# A nanobody against a DUF721 domain-containing protein

The target was a DUF721 domain-containing protein, or possibly one domain of it. The site considered here combined two helical stretches with nearby loops, and it mixed charged side chains with small polar and hydrophobic ones.

Target sequence: MMKKKDVARPMAKRLTKALREKRRWFGLAVSPSCTQRGDVEDLIERLAASIEPKPNLRLMDYFSAAERAECAASTPLTASVEGGLAVLRVHLKDAPSIRSQLQRGEALEKHGLESLTMSGKIRLVRERMGLPKPKQKRR

Starting nanobody (VHH) sequence: EVQLVESGGGLVQPGRSLTLSCAASGFTFSIIKRGWYRQAPGKQRELVAAILLRKTTYADSVKGRFTISRDNAKNSIYLQMNSLRPEDTALYYCAADETFGVYFDYWGQGTQVTVSS

Backbone model:
């Protein structure tokens, strides 16, 4: 009878294709100096340009402080945030660098952006942030 | 390393106008905030105007008379000073910073503006 045996798998020295394509979503506090999406896009580009190799970042959601007061729910993560909220898509390989740069402490002062939460599921980030669901496309 | 060089100061009569310039060199994408400060003899240095992203801020004493502007192609900022008064007499400094905080880490040497009859 053959034994069931877990042999240490040879870990590839390179990430698999599936791992390289995985994404992480960061829920961000945004400086109250930002009032429109273009302001946040500029901060994200500034951040990306400061990291080698340049990370793949995409702004998914942005709600200014005024917009979020009208359409977002308060949550424990966002209750003390004075500015806007955003959701940033990051490739898995870049997530450690982005988390390090945007971790709580000085990130909001330094970058105008601060990470509140991160997940492999954008719906979970939106839920934790109290954000409305994206508008559905018509059928 | 950031270097800031002011120019455009001088002696002018009350009611006249003057444009200050500040050229920046020696830094990359890290500067997010730029501004003008002034210091009159015997007084503390005070903020005149600043740009953070698209938002401008002015001291109450200069609102409506002074305008800060930016030219990214020349890596420069300007201060247009209209309706000058003797109280505007000061050494004017260009300042820059890499953060959203209230302080500025980089300073020019200053350019003198003297408003006198």
């Amino acid at each position: 009878m053959m034994k069931k045996k877990d042999v240490a798998r040879p870990m590839a020295k390179r990430l698999t294709k599936a791992l390289r394509e995985k994404r992480r979503w960061f829920g961000l506090a945004v400086s109250p100096s930002c009032t429109q999406r273009g302001d946040v896009e500029d901060l994200i580009e500034r951040l990306a340009a400061s990291i080698e190799p340049k990370p793949n970042l995409r702004l998914m959601d942005y709600f200014s402080a005024a917009e979020r007061a009208e359409c977002a729910a308060s949550t424990p993560l966002t209750a003390s945030v004075e500015g806007g909220l955003a959701v940033l898509r990051v490739h898995l390989k870049d997530a450690p660098s982005i988390r390090s740069q945007l971790q709580r402490g000085e990130a909001l002062e330094k970058h105008g952006l601060e990470s509140l939460t991160m997940s492999g599921k954008i719906r979970l980030v939106r839920e934790r942030m109290g954000l409305p669901k994206p508008k559905q496309k018509r059928r | 390393e950031v270097q800031l060089v002011e120019s455009g100061g001088g002696l002018v009569q009350p009611g006249r106008s003057l444009t200050l310039s500040c050229a920046a060199s020696g830094f990359t994408f890290s500067i997010i905030k730029r501004g003008w400060y002034r210091q009159a003899p015997g007084k503390q240095r005070e903020l005149v105007a600043a740009i953070l992203l698209r938002k401008t801020t002015y001291a109450d004493s200069v609102k409506g008379r002074f305008t800060i502007s930016r030219d990214n192609a020349k890596n420069s900022i300007y201060l247009q000073m209209n309706s000058l008064r003797p109280e505007d007499t000061a050494l004017y400094y260009c300042a820059a910073d890499e953060t959203f905080g209230v302080y500025f880490d980089y300073w020019g040497q200053g350019t003198q503006v003297t408003v006198s009859s």

Residues are numbered sequentially along each chain, not by an antibody scheme. All structures and binding changes here were computational predictions, not laboratory observations. Each mutant was made from, and compared with, the best design so far, called the current lead. At first this was the starting nanobody, which the model could not place confidently on the target.

## The three binding loops

The first mutant put glutamine in place of Phe100 in the binder's CDR3, and predicted affinity fell. An aromatic ring had given way to a polar amide, but neither design had a reliable pose, so contacts could not explain the loss.

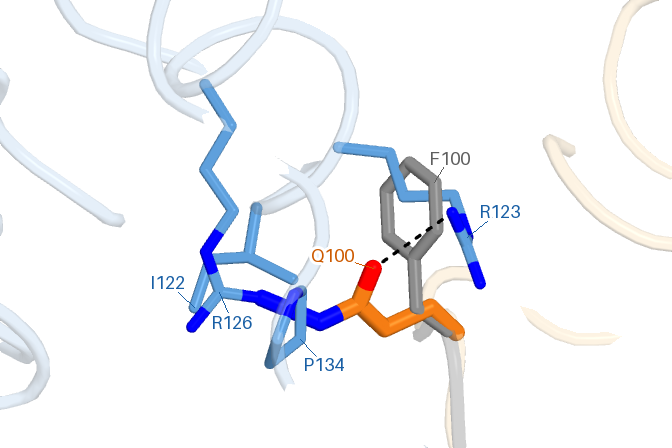
Glutamine (orange) in place of Phe100 (gray), with the old binder laid onto the new pose and target Ile122, Arg123, Arg126 and Pro134 in blue. Dashes in these pictures mark polar contacts in a single prediction; the text counts only contacts that most of the models share.

Glycine in place of Ile32 in CDR1, together with asparagine in place of Leu52 in CDR2, gave a predicted loss. Both substitutions removed hydrophobic surface. The binder's placement remained uncertain, and their effects could not be separated.

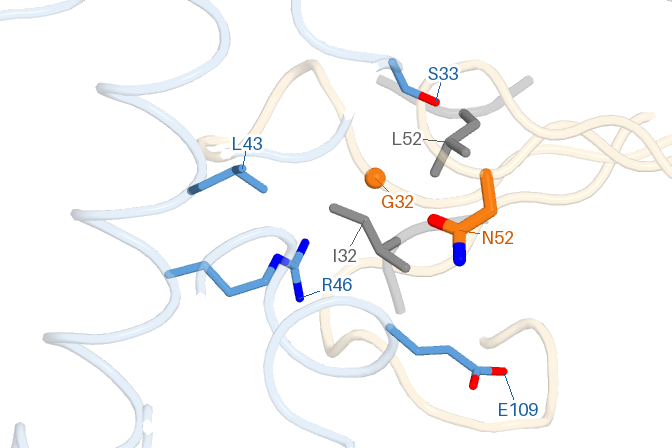
Glycine in place of Ile32 and asparagine in place of Leu52, with target Ser33, Leu43, Arg46 and Glu109.

With leucine in place of Ile32, computed binding went up. The binder now had a defined pose, in which Leu32 rested against target Arg46. Leucine and isoleucine are the same size, but leucine branches farther from the backbone, a shape that may have better suited arginine's long hydrocarbon stem. This mutant became the current lead.

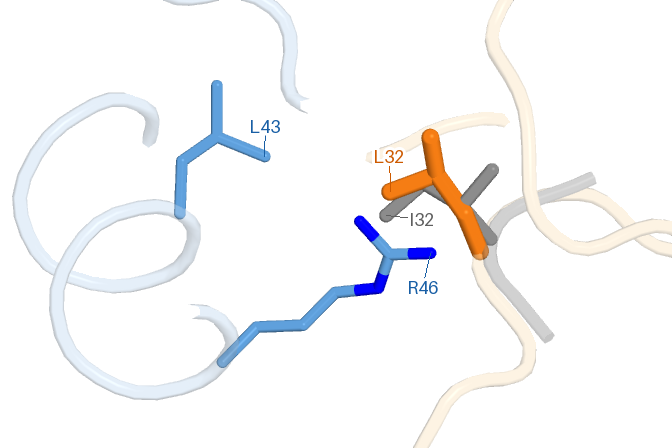
Leucine in place of Ile32, with target Leu43 and Arg46.

## CDR3 and the surface around target Glu109

Tyrosines in place of both Thr99 and Phe100 produced a large predicted loss. In the current lead, Thr99 lay against target Glu109 and Lys110. Phe100 touched target Ser31, Ser33, Leu43, Glu109, His111 and Gly112, and its backbone formed a hydrogen bond with that of Glu109. The mutant could not be placed reliably, perhaps because the added bulk or hydroxyl groups did not fit.

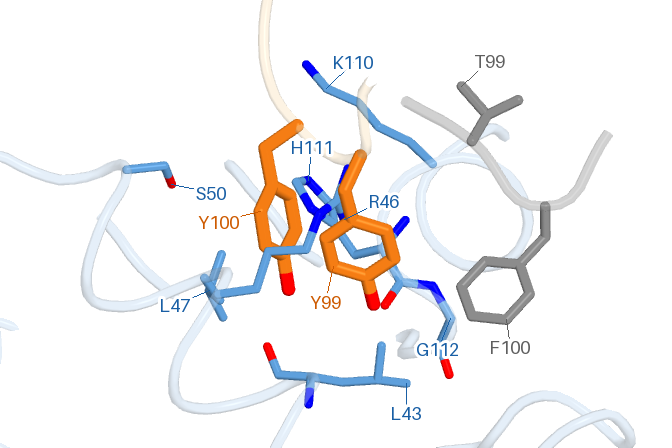
Tyrosines in place of Thr99 and Phe100, laid onto the earlier pose, with target residues including Leu43, Arg46, Lys110 and His111.

Glutamate in place of Phe29 in CDR1 was paired with leucine in place of Phe100, and predicted affinity fell sharply. Phe29 had leaned on target Ala49, while Phe100 had covered the patch around target Glu109. With both rings gone and a charge added, the pose became uncertain. Either substitution could have been responsible.

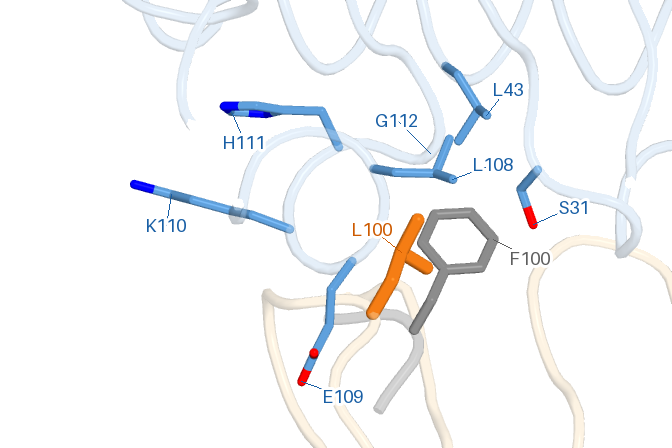
Leucine in place of Phe100, laid onto the earlier pose, with target Ser31, Leu43 and Leu108 through Gly112.

## CDR1 and CDR2 along the target helix

When tyrosines stood in place of Ser30 in CDR1 and Arg54 in CDR2, computed binding went down steeply. The backbone of Ser30 had made a hydrogen bond to target Arg46. Arg54 had touched target Gln36 and Gly38 and formed salt bridges with Asp39 and Asp42. Tyrosine cannot supply that positive charge, which may explain why no dependable pose remained, although the larger residue at position 30 could also have contributed.

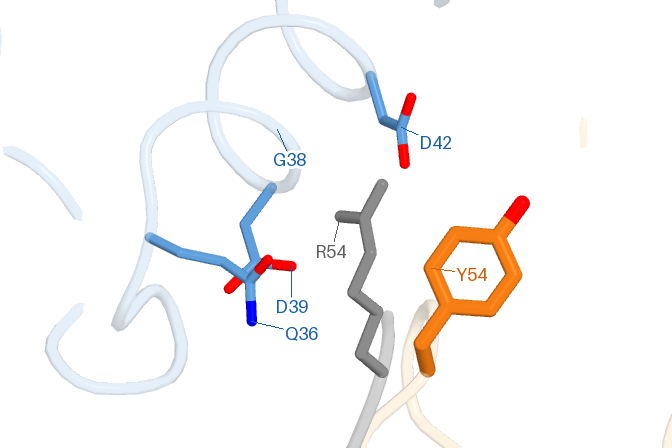
Tyrosine in place of Arg54, laid onto the earlier pose, with target Gln36, Gly38, Asp39 and Asp42.

Proline in place of Ser30 brought a predicted loss, and the binder's position was again unclear. Proline restricts backbone geometry, so it may have disturbed the loop shape that allowed the hydrogen bond to target Arg46. Even a backbone contact can depend on the side chain.

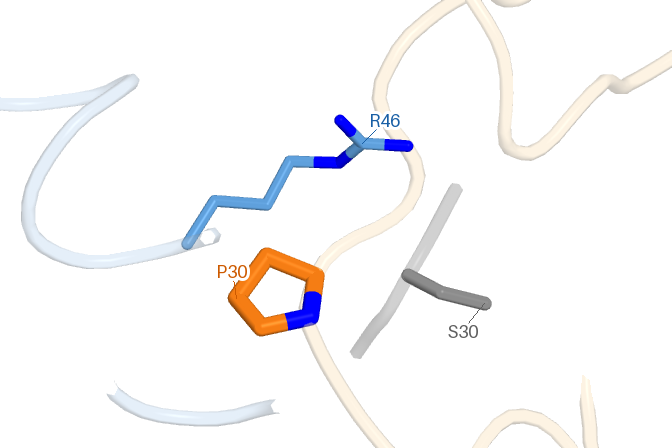
Proline in place of Ser30, laid onto the earlier pose, with target Arg46.

The next mutant had isoleucine in place of Leu32 and methionine in place of Arg34, both in CDR1, and its predicted affinity fell a long way. It lacked a reliable pose, as had the earlier designs with Ile32. Losing the fit of Leu32 against target Arg46 probably mattered. Binder Arg34 had made no consistent target contact, so any effect of replacing it was presumably indirect.

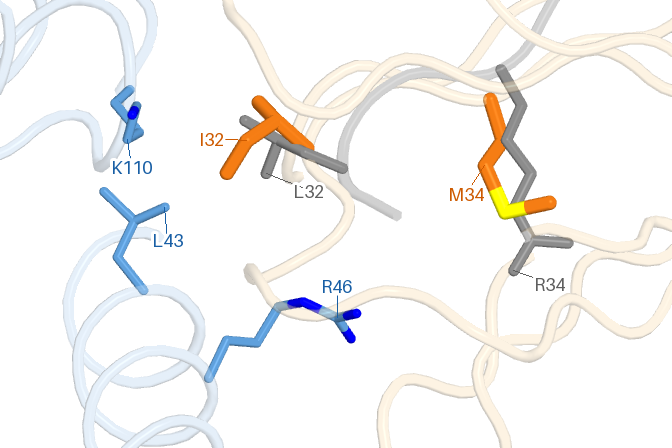
Isoleucine in place of Leu32 and methionine in place of Arg34, with target Leu43, Arg46 and Lys110.

Isoleucines in place of Phe29 and Leu52 left computed binding essentially unchanged. Ile29 lay against target Arg46, whereas Phe29 had touched Ala49, and binder Ser30 gained a hydrogen bond to Arg46. Position 52 only grazed target Ser33 in both designs. These hydrophobic exchanges seemed to be tolerated, but they were not carried forward.

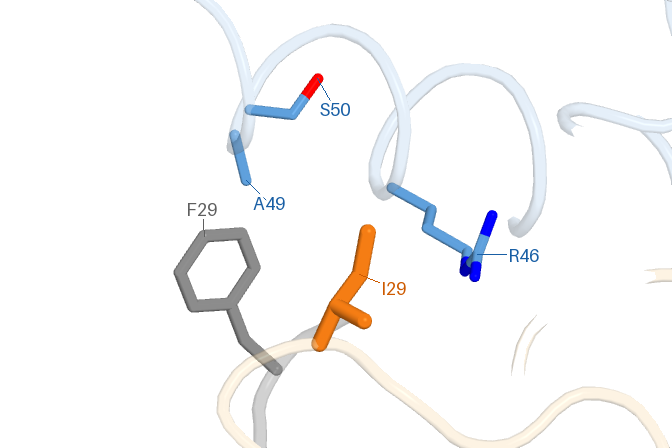
Isoleucine in place of Phe29, with target Arg46, Ala49 and Ser50.

## The target loop at Ser33

Valine in place of Leu52, combined with leucine in place of Phe100, gave a predicted gain. Val52 still only brushed target Ser33. Leu100 kept the packing against Ser33 and the backbone hydrogen bond to target Glu109, but gave up the ring's other contacts. Elsewhere, binder Leu32 now reached target Leu43, Phe29 left target Ala49, and Arg54 lost its contact with target Gln36 and its salt bridge to Asp39.

The smaller side chains may have let the binder settle so that Leu32 met a hydrophobic partner, though neither substitution could be credited alone. The result also cast suspicion on Glu29 in the earlier mutant containing Leu100. Both substitutions were kept in the current lead.

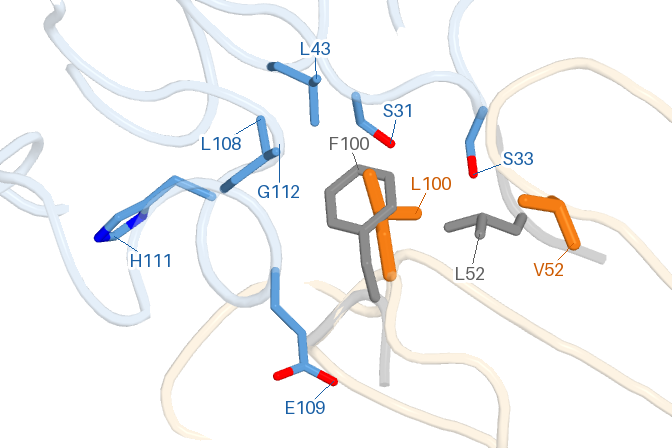
Valine in place of Leu52 and leucine in place of Phe100, with target residues including Ser31, Ser33, Leu43 and Glu109.

## Binder position 29 and target Arg46

With leucine in place of Phe29 and proline in place of Val102 in CDR3, predicted affinity rose. Phe29 had by now been lying against target Arg46 and Ser50, and Leu29 retained only Arg46. Position 102 made glancing contact with target Glu109 before and after. The contacts did not explain the gain, though a better fit at 29 or a stiffer CDR3 was plausible. This mutant became the current lead.

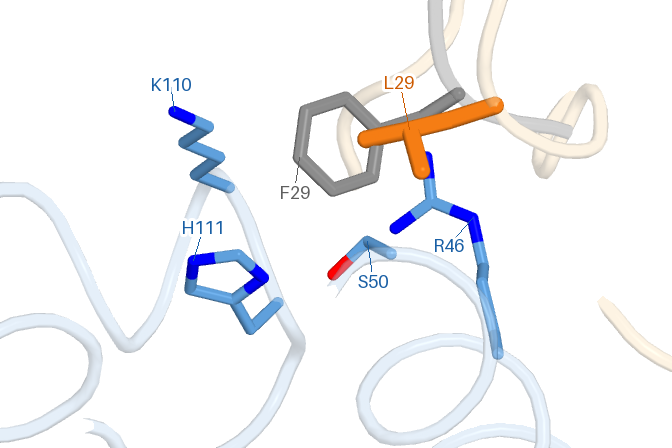
Leucine in place of Phe29, with target Arg46, Ser50, Lys110 and His111.

Aspartate in place of Leu29 caused a large predicted loss. Leucine had packed against target Arg46, but aspartate scarcely touched it and formed no salt bridge. Opposite charges need suitable geometry to repay the cost of shedding water, and this position apparently did better with a nonpolar surface.

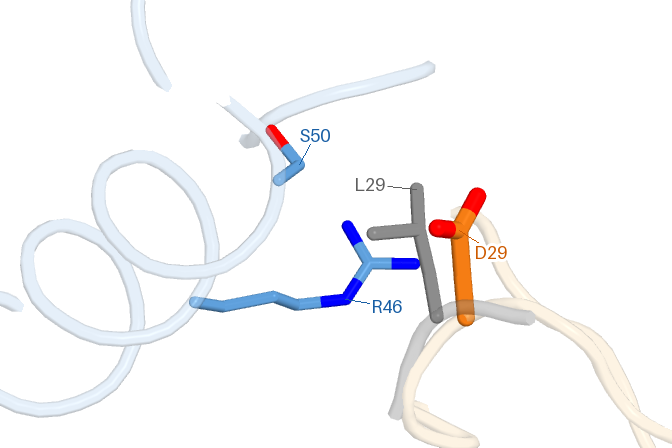
Aspartate in place of Leu29, with target Arg46 and Ser50.

Phenylalanine in place of Leu29, with valine in place of Leu32, sent computed binding far down. Phe29 touched target Ser50 and Lys110 as well as Arg46, while the shorter Val32 kept Arg46 but no longer reached Leu43. Since earlier leads had carried Phe29, the missing Leu43 contact was a reasonable suspect, although valine was not tested alone.

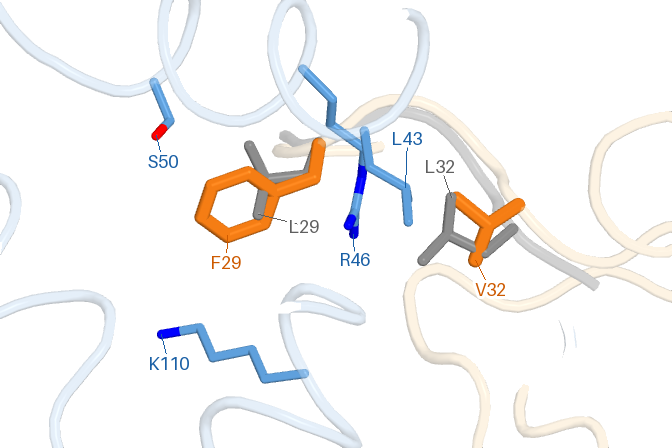
Phenylalanine in place of Leu29 and valine in place of Leu32, with target Leu43, Arg46, Ser50 and Lys110.

## The flanks at target Asp42 and Lys110

For glycines in place of Leu29 and Arg54, the predicted loss was large. Leu29 had rested on target Arg46. Arg54 had lain against target Gly38, hydrogen-bonded to its backbone and formed a salt bridge with Asp42. Glycine offers no side chain for such contacts and also loosens loops, and either effect might explain why the model found no convincing pose.

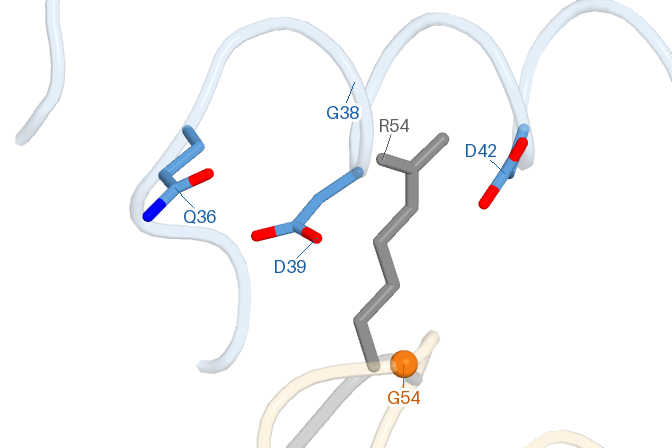
Glycine in place of Arg54, with target Gln36, Gly38, Asp39 and Asp42.

With asparagine in place of Leu29 and glutamine in place of Thr99, predicted affinity fell. Asn29 hardly reached target Arg46. Gln99 touched target Glu109 in addition to Lys110, and binder Leu100 gained contact with target Leu43. As with aspartate, poorer packing at position 29 may have been the cost, but glutamine's own effect was unknown.

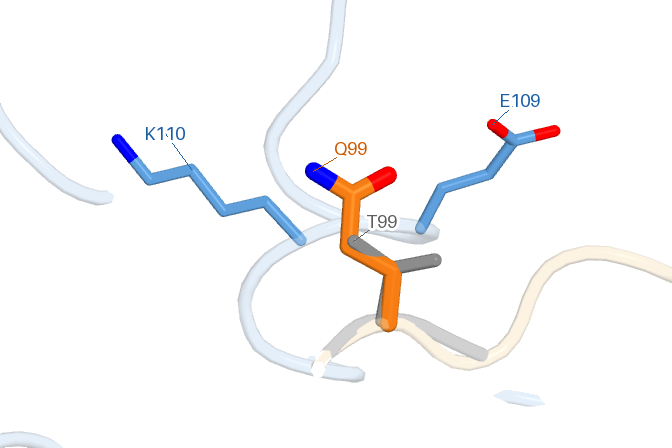
Glutamine in place of Thr99, with target Glu109 and Lys110.

## The whole interface

The best design overall carried Leu29, Leu32, Val52, Leu100 and Pro102. Its predicted affinity was far above that of the start, and its interface was modelled with moderate confidence.

Final sequence: EVQLVESGGGLVQPGRSLTLSCAASGFTLSILKRGWYRQAPGKQRELVAAIVLRKTTYADSVKGRFTISRDNAKNSIYLQMNSLRPEDTALYYCAADETLGPYFDYWGQGTQVTVSS

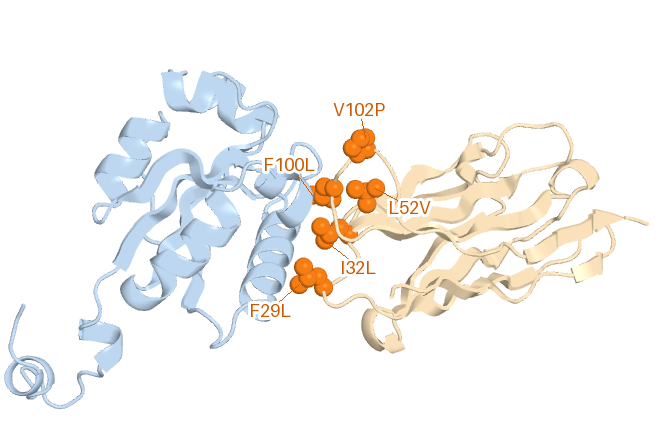
The final complex, with the target pale blue, the binder pale orange and the side chains that differ from the start as orange spheres.

The predictions favored a hydrophobic CDR1 face, with Leu29 against target Arg46 and Leu32 spanning target Leu43 and Arg46. The backbones of binder Ser30 and Glu98 also made hydrogen bonds to that arginine. In CDR2, they favored keeping the positive Arg54 beside target Gly38 and Asp42. Its neighbor Leu53, never varied, lay against target Ser33, Cys34, Asp39 and Leu43. In CDR3, the favored design set the compact Thr99 against target Lys110 and the nonpolar Leu100 against Ser33, with a backbone hydrogen bond to Glu109.

The clearest things to avoid, each predicted from a single substitution, were aspartate at binder position 29, proline at 30, isoleucine at 32 and glutamine at 100. Paired substitutions argued more tentatively against other polar residues or glycine at 29, shorter side chains at 32, removal of Arg54, and tyrosines at 99 and 100. Overall, the predictions seemed to reward a good hydrophobic fit around target Leu43 and Arg46 more than a wider spread of contacts.